Target, a DUF4854 domain-containing protein from Lachnospiraceae (possibly a single domain of it): MEDFVNSDIMQQQLETQLASLEGSGIALNLTAEDNKLIYNFTIEDADLSAALAADPSTLESSLQSQASTFESVASSLKAAVEVENPVVVVRYLDNTGAEIVAQEFAG

Starting antibody Fv: VH: EVQLVESGGGLVQPGGSLRLSCAASGFTLSDYWIHWVRQAPGKGLEWVARIATDDGSTRYADSVKGRFTISADTSKNTAYLQMNSLRAEDTAVYYCARSRRRSGSYFMDAEYWGQGTLVTVSS VL: DIQMTQSPSSLSASVGDRVTITCRASQDNDFGSDLLIAWYQQKPGKAPKLLIYWISILESGVPSRFSGSGSGTDFTLTISSLQPEDFATYYCQQHHKGRFTFGQGTKVEIK

Structure prediction before any mutation:
């Protein structure tokens, strides 16, 4: 999984995703762990982080609305990596790096 | 006290030019993104342009691209909209607005607005 | 560009009514960018005022009777108990790739 995260294809997709986040105050970092490709969205503003952590329902709804997208990514991983049963994990982190919400998506 | 004051509006003939100013006070212009948003009489809001003061990058609505130029002079704490080749459909109140900035990140929502300046393009 | 369509274009309501305004994007946003939905209130002759940003977060000083929700392509502004000062035009706004797009507006009038 780690080699796939660092591949030219994934880095090109990451550049596109970062462009759509321009001016949003959200940082995106991809990591790998065992069979997991992990999207780490960091909410950089402390006040916004506190508001979203106090009521994570907006982030939970956003994760659910993006389910088909991340399921499609997870499905594509089956052909791209040698790891058994690859999955995508999406996390929203506060400004200190603490997790607000997370969800796993399988292909 | 955060303030944005637009000026430079007026009556101009089609094909003419105007330069709008947005004087900022109570904050440092270079710390925020600045937008121009217009509203034709009796109509809705239409985003026109923005300047990212951190890297100088600009974005424009398709309706004004090639005719309008957004800029900023951080030494004067002022943003500008140069409007060339004006058309009747450019008639509007022009607002400048400041995007939110906290913790060094920019947000695209416009938290502070000026009072607006009227541009009338008519023969 | 993503187009934002508000519904209804106008409505009439009484003080104390619950009001719901919807905003629909022409396409899904890329990862997380749907979090940039904002709502503005504008009274005649005045500049717009930010009410809600990031779909659901109230701007400081905005009464708690205002709420925002939604995801994907569908977003909602709700006023739980309409007050006399809430008769205004409301705009949703979306950001995508450094560009704003406003909905066409919803006028809330006294019945």
């Amino acid at each position: 999984m780690e080699d796939f995260v660092n591949s030219d294809i994934m880095q090109q997709q990451l550049e596109t995703q970062l462009a759509s986040l321009e001016g949003s105050g959200i940082a995106l970092n991809l990591t790998a762990e065992d069979n997991k490709l992990i999207y780490n969205f960091t909410i950089e503003d402390a006040d916004l982080s506190a508001a979203l952590a106090a009521d994570p329902s907006t982030l939970e709804s956003s994760l659910q609305s993006q389910a088909s997208t991340f399921e499609s990514v997870a499905s594509s991983l089956k052909a791209a990596v040698e790891v058994e049963n690859p999955v995508v994990v999406v996390r929203y982190l506060d400004n200190t790096g603490a997790e607000i919400v997370a969800q796993e998506f399988a292909g | 006290e955060v303030q944005l004051v637009e000026s430079g509006g007026g009556l101009v003939q089609p094909g003419g030019s105007l330069r709008l100013s947005c004087a900022a006070s109570g904050f440092t212009l270079s710390d925020y993104w600045i937008h121009w948003v217009r509203q034709a009489p009796g109509k809705g809001l239409e985003w026109v342009a923005r300047i990212a003061t951190d890297d100088g990058s600009t974005r424009y609505a398709d309706s004004v691209k090639g005719r309008f130029t957004i800029s900023a002079d951080t030494s004067k704490n002022t943003a500008y909209l140069q409007m060339n080749s004006l058309r009747a459909e450019d008639t509007a109140v022009y607002y400048c607005a400041r995007s939110r900035r906290r913790s060094g990140s920019y947000f695209m929502d416009a938290e502070y607005w000026g009072q607006g300046t009227l541009v009338t393009v008519s023969s | 560009d993503i187009q934002m369509t508000q519904s209804p274009s106008s409505l009439s309501a009484s003080v104390g009514d619950r009001v719901t305004i919807t905003c629909r994007a022409s396409q899904d946003n890329d990862f997380g960018s749907d979090l940039l939905i904002a709502w503005y209130q504008q009274k005649p002759g005045k500049a717009p005022k930010l009410l809600i940003y990031w779909i659901s977060i109230l701007e400081s000083g905005v009464p708690s009777r205002f709420s925002g929700s939604g995801s994907g392509t569908d977003f909602t502004l709700t006023i739980s108990s309409l007050q006399p000062e809430d008769f205004a035009t409301y705009y949703c706004q979306q950001h995508h790739k450094g560009r704003f797009t406003f909905g066409q507006g919803t006028k809330v009038e006294i019945k």

The site combines a helix and loop spanning target Thr16 to Gly25, a hydrophobic patch around Ile26, Leu48 and Leu52, and a helical face from Thr58 to Phe70. Initially, VH Arg50 and VH Arg59 form salt bridges with target Glu22, VL Trp54 covers the patch, and CDR-L1 lies along the helical face.

All structures and binding effects described here are predicted, not measured. Numbering is sequential along each chain. Antibody residues are marked VH or VL, and unmarked residues belong to the target.

Round 1 introduces VL F31P in CDR-L1, and predicted affinity is much higher. The phenylalanine touches Gln17, Phe41, Thr69 and Phe70, whereas proline sits against Gln66 and Phe70. VL Leu35 also gains contact with Ser62. Proline's compact ring may hold the loop in a shape that suits this surface. This variant becomes the current lead.

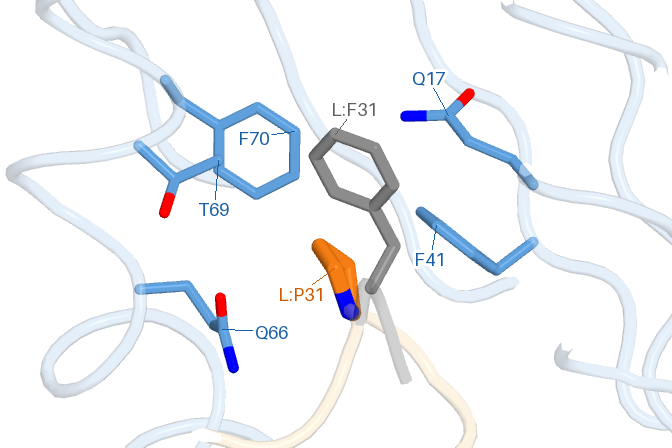
VL F31P near Phe41, Gln66 and Phe70, with the old side chain gray, the new one orange and target residues blue. These views use one predicted model apiece and draw its polar contacts as dashes; a bond that most other predictions lack is treated as absent in the text.

Round 2 pairs VL N29G with VL L35W and underperforms badly in silico. Glycine loses the backbone hydrogen bond to Gln66. Tryptophan keeps leucine's contact with Tyr92 but trades Leu59 and Ser62 for Ile26. Added flexibility, added bulk or both could be responsible, and neither mutation is kept.

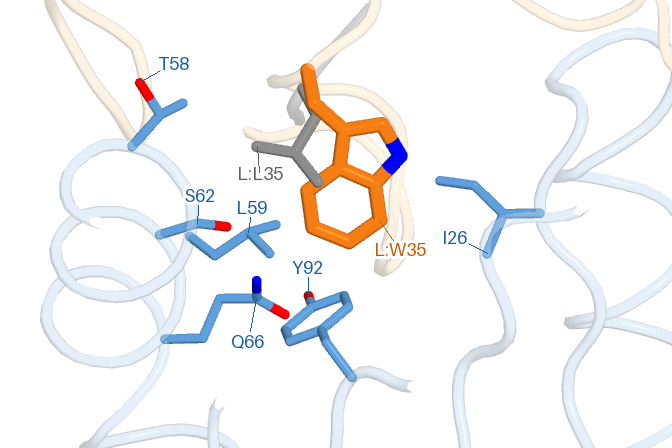
VL L35W with Ile26, Leu59, Ser62 and Tyr92.

Round 3 combines VH S105Y, VL D30F and VL L35F, giving far lower predicted affinity. The original residues touch Asp45, Ser20 and the Leu59 area, respectively. The variant cannot be placed reliably on the target, so its contacts offer no explanation. The current lead stands.

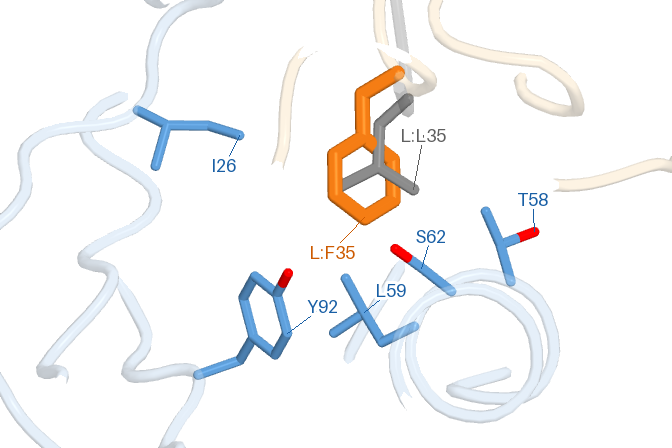
VL L35F with Leu59, Ser62 and Tyr92.

With VL P31A, VL G32K and VL K97I, round 4 falls well below the current lead in silico. Alanine hydrogen-bonds to Gln66 through its backbone but gives up Phe70. The new lysine reaches Leu21 and Phe41 and bonds to Gln66 and Tyr92, while isoleucine loses Ser20. Burying a charge among hydrophobic residues may cost more than the new bonds return.

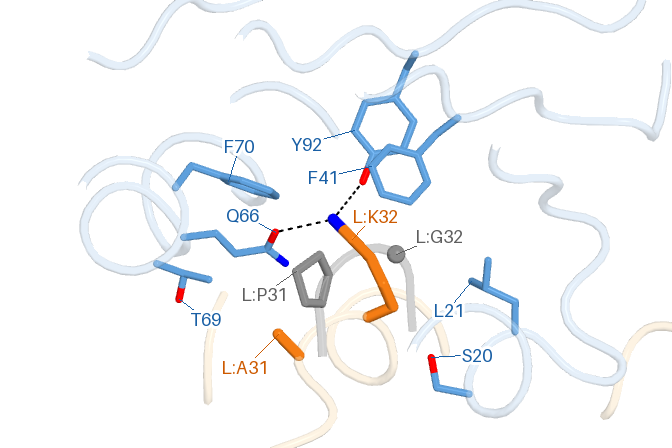
VL G32K and VL P31A near Leu21, Phe41, Gln66 and Tyr92.

Round 5 makes VH W33Y, VH Y106N and the reversion VL P31F, and predicted affinity is sharply lower. Both smaller VH residues only graze the Gly23 loop. Phenylalanine regains its earlier partners and adds Tyr39. The result agrees with round 1 in favoring proline, although the VH mutations may contribute.

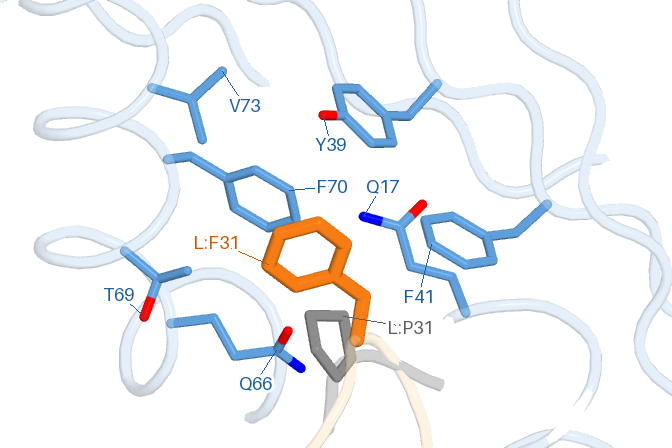
VL P31F with Gln17, Tyr39, Phe41, Thr69 and Phe70.

In round 6, VL D30G alone underperforms in silico. Aspartate rests against Ser20, while glycine merely brushes Gln17 and Gln66. The lost side-chain contact, or a looser loop, plausibly explains the cost in this background. Aspartate stays.

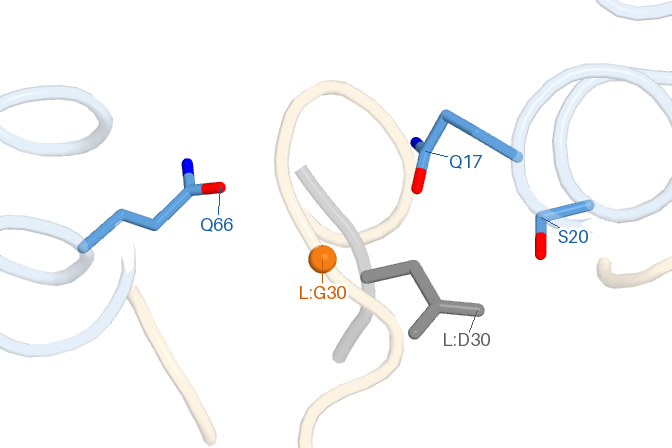
VL D30G with Gln17, Ser20 and Gln66.

Round 7 brings VL N29L and VL I57F, which together outperform the current lead in silico. Leucine preserves the backbone bond to Gln66. In CDR-L2, phenylalanine extends isoleucine's contact with Leu52 to Leu48 and Ala51, and nearby CDR-L3 gains contacts with Ser20 and Glu22. Fuller coverage of the hydrophobic patch is a likely reason, though neither mutation is tested alone. Both carry forward.

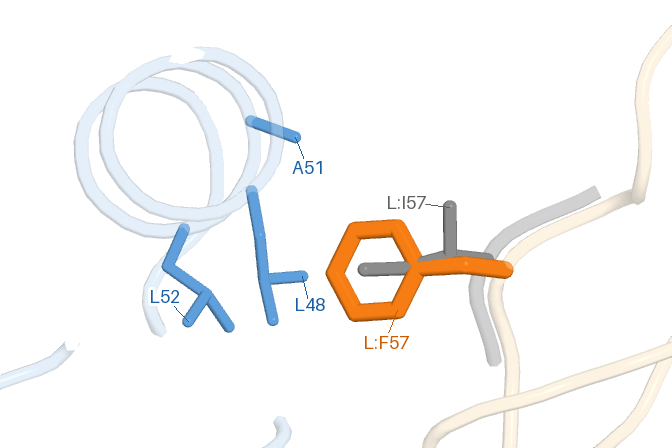
VL I57F with Leu48, Ala51 and Leu52.

For round 8, VH Y106Q with VL G32Y, predicted affinity is much lower. Glutamine loses the backbone hydrogen bond to Gly25. The new tyrosine presses against Ser20, Leu21 and Phe41 and bonds to the Gln17 backbone. As in round 4, a large residue at VL 32 adds contacts in a weaker design, suggesting that the loop needs glycine's size or flexibility.

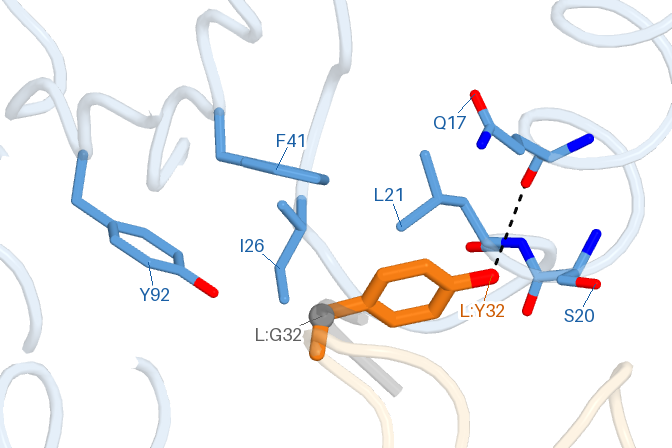
VL G32Y with Gln17, Ser20, Leu21 and Phe41.

Round 9 tries VH Y106L and VL D30Y, leaving predicted affinity about level. Leucine exchanges the Gly25 bond for contact with Leu48, and tyrosine touches Thr16 as well as Ser20. CDR-H3 meanwhile loses contacts with Glu44 and Asp45, so gains and losses may cancel. The current lead is unchanged.

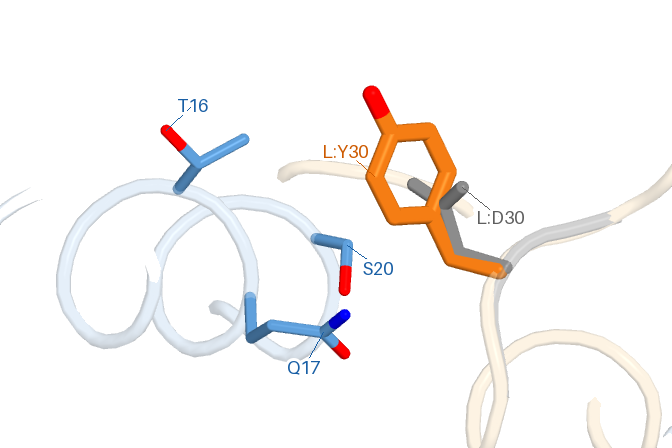
VL D30Y with Thr16, Gln17 and Ser20.

Round 10 combines VH S105V, VL D30G and VL K97F, and predicted affinity is higher. Valine keeps serine's contact with Glu44, and glycine again gives up Ser20. In CDR-L3, phenylalanine retains lysine's backbone bond to Ser20 and lays its ring against Thr16, Ala19 and Ser20. VH Met108 gains a backbone bond to Gly23, while those from VH Tyr106 and VL Leu29 disappear.

The ring may make up for the missing aspartate, but credit cannot be assigned, and round 6 argues against assuming that glycine helps. All three mutations enter the current lead.

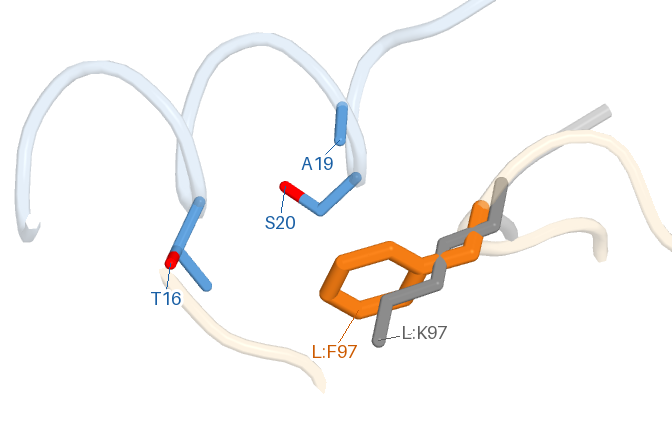
VL K97F with Thr16, Ala19 and Ser20.

Round 11 tests VH M108L alone, with essentially no change in predicted affinity. Leucine touches Gly23 and forms the same backbone bond as methionine. That bond needs no particular side-chain chemistry, which probably explains the tolerance. Methionine stays.

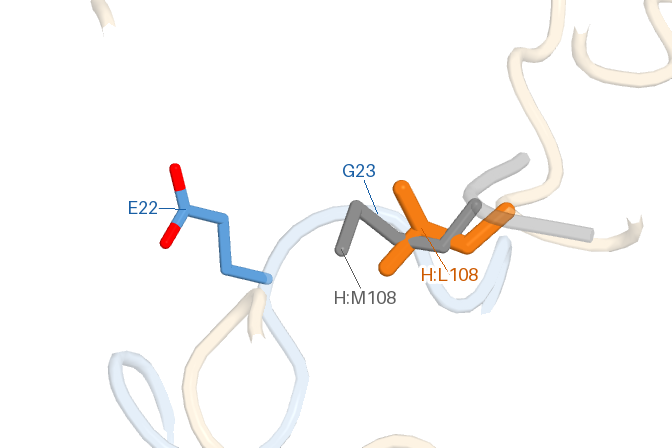
VH M108L with Glu22 and Gly23.

VH M108L returns with VL H95L in round 12, and the pair ties the current lead in silico. VH Leu108 still touches Gly23 but loses the hydrogen bond. VL Leu95 settles against Ser24, which histidine only skims. These small shifts may offset each other, and neither mutation is adopted.

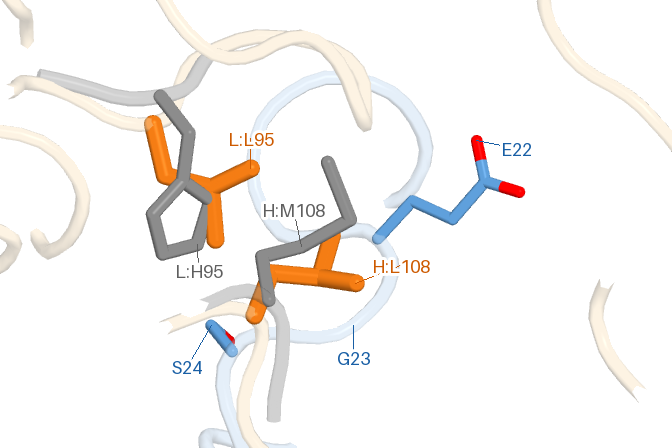
VH M108L and VL H95L with Glu22, Gly23 and Ser24.

Round 13 makes VL I55L in CDR-L2, and predicted affinity is lower. Leucine contacts Thr58 more fully than isoleucine does. However, VH Phe107 loses Ser24 and Gly25, and VH Met108 loses its Gly23 bond. The altered branching may shift how the whole Fv sits, so a closer local fit need not help. Isoleucine stays.

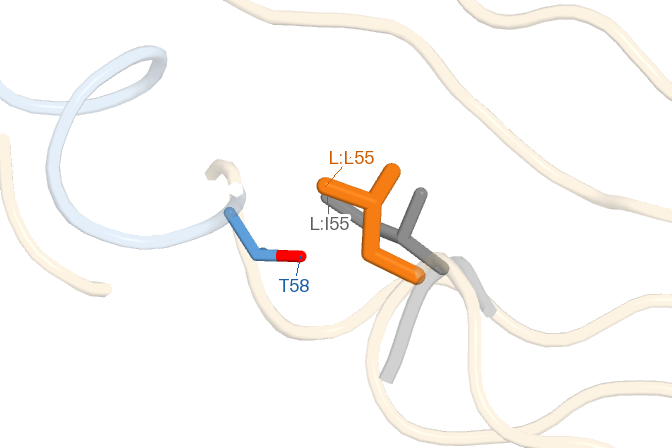
VL I55L with Thr58.

In round 14, VH T53V, VH F107Y and VH M108L perform much like the current lead in silico. Neither residue at VH 53 makes lasting contact with the target. Tyrosine keeps Ser24 and Gly25 but lets go of Asp45 and Leu48, and leucine retains the Gly23 bond. Contact with the loop may be the ring's more important job. None is kept.

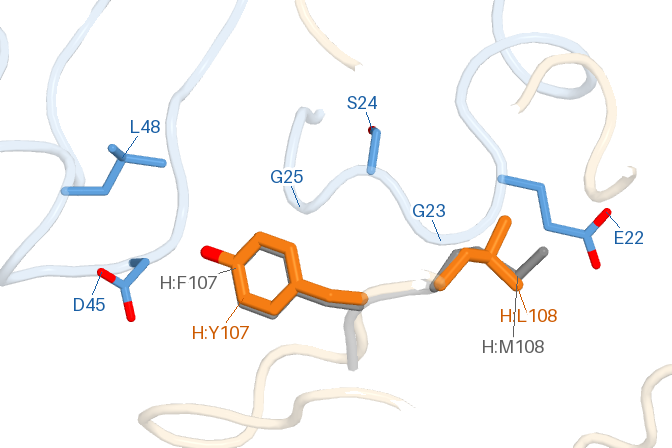
VH F107Y and VH M108L with Gly23, Ser24, Gly25, Asp45 and Leu48.

Round 15 pairs VH W33Y with VL H95L, and predicted affinity holds steady. In CDR-H1, tyrosine keeps tryptophan's contact with Gly23 but not with Glu22. Leucine again meets Ser24. The smaller aromatic seems adequate here, making it a less likely cause of the loss in round 5. The current lead stands.

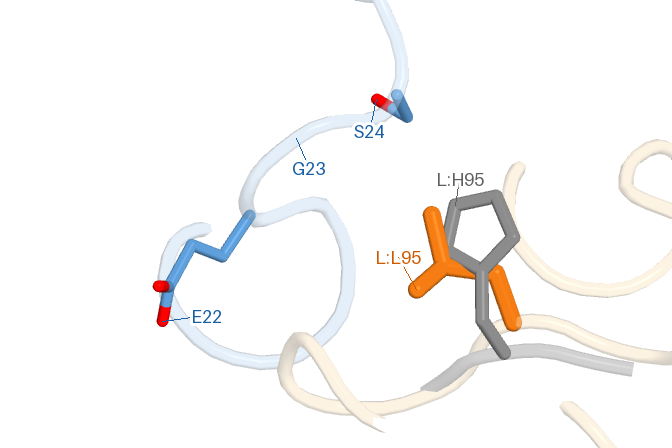
VL H95L with Glu22, Gly23 and Ser24.

Round 16, with VL L35V, VL F97I and VL G98T, underperforms by a wide margin in silico. Valine falls short of Leu59 and Tyr92. Isoleucine still touches Ser20 but loses Thr16, Ala19 and the backbone bond, and threonine loses glycine's faint contact with Ala19 and Glu22. Thinner packing in both loops probably contributes, and all three are dropped.

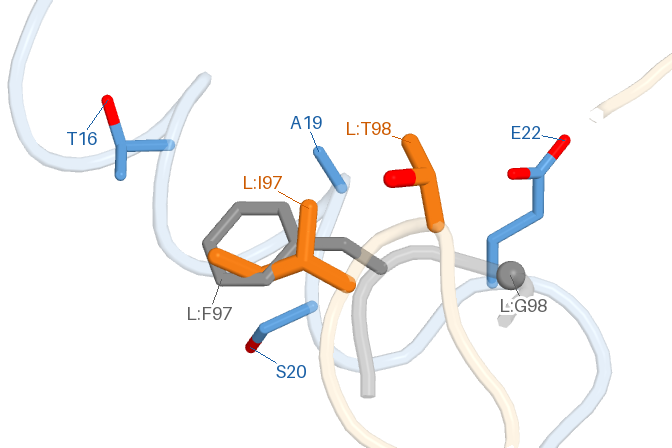
VL F97I and VL G98T with Thr16, Ala19, Ser20 and Glu22.

Round 17 combines VH Y106V, VH F107Y and VH M108L, and predicted affinity is about the same. Valine, like the tyrosine it replaces, hardly engages the target. VH Tyr107 again keeps Ser24 and Gly25 while losing Asp45 and Leu48, and leucine preserves the Gly23 bond. This stretch of CDR-H3 appears tolerant, and the current lead is retained.

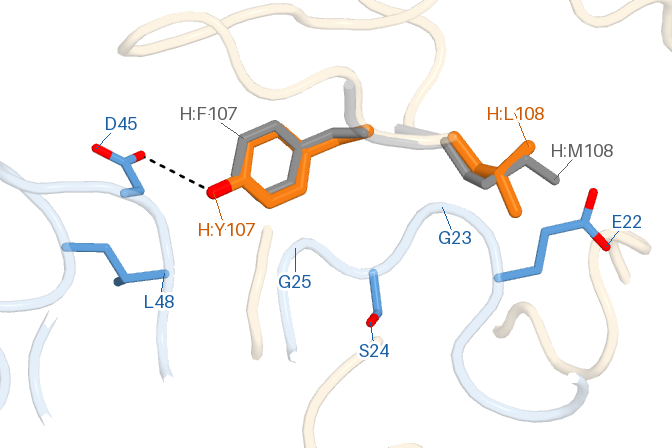
VH F107Y and VH M108L with Gly23, Ser24, Gly25, Asp45 and Leu48.

The best design overall comes from round 10, with a confidently modelled interface and far higher predicted affinity than the start. It carries VH S105V and VL N29L, D30G, F31P, I57F and K97F.

Final sequence: VH: EVQLVESGGGLVQPGGSLRLSCAASGFTLSDYWIHWVRQAPGKGLEWVARIATDDGSTRYADSVKGRFTISADTSKNTAYLQMNSLRAEDTAVYYCARSRRRSGVYFMDAEYWGQGTLVTVSS VL: DIQMTQSPSSLSASVGDRVTITCRASQDLGPGSDLLIAWYQQKPGKAPKLLIYWISFLESGVPSRFSGSGSGTDFTLTISSLQPEDFATYYCQQHHFGRFTFGQGTKVEIK

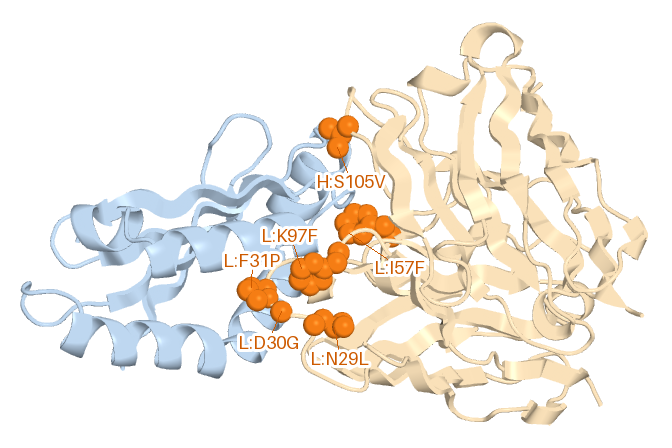
The final complex, with the target pale blue, the Fv pale orange and side chains that differ from the start as orange spheres.

The predictions favor a compact CDR-L1 flanked by aromatic contacts. The clearest preference is proline over phenylalanine at VL 31, facing Phe41, Gln66 and Phe70. The best designs keep glycine at VL 32 and a medium-sized leucine at VL 35, against Leu59 and Tyr92. Phenylalanine at VL 57 beside the Leu48 patch and at VL 97 along Thr16 to Ser20 also appears favorable, although each arrives with other mutations.

VL Trp54 on the hydrophobic patch and the VH Arg50 and VH Arg59 salt bridges to Glu22 are present at both start and finish, but their importance is untested. Along the Gly23 loop, the models accept either aromatic tried at VH 33 and VH 107, and methionine or leucine at VH 108.

The predictions disfavor leucine at VL 55 and removing the VL 30 side chain on its own. On evidence from combined mutations, they also argue against large residues at VL 32, aromatics or valine at VL 35, and isoleucine at VL 97. Extra contacts alone are a poor guide to predicted affinity on this surface.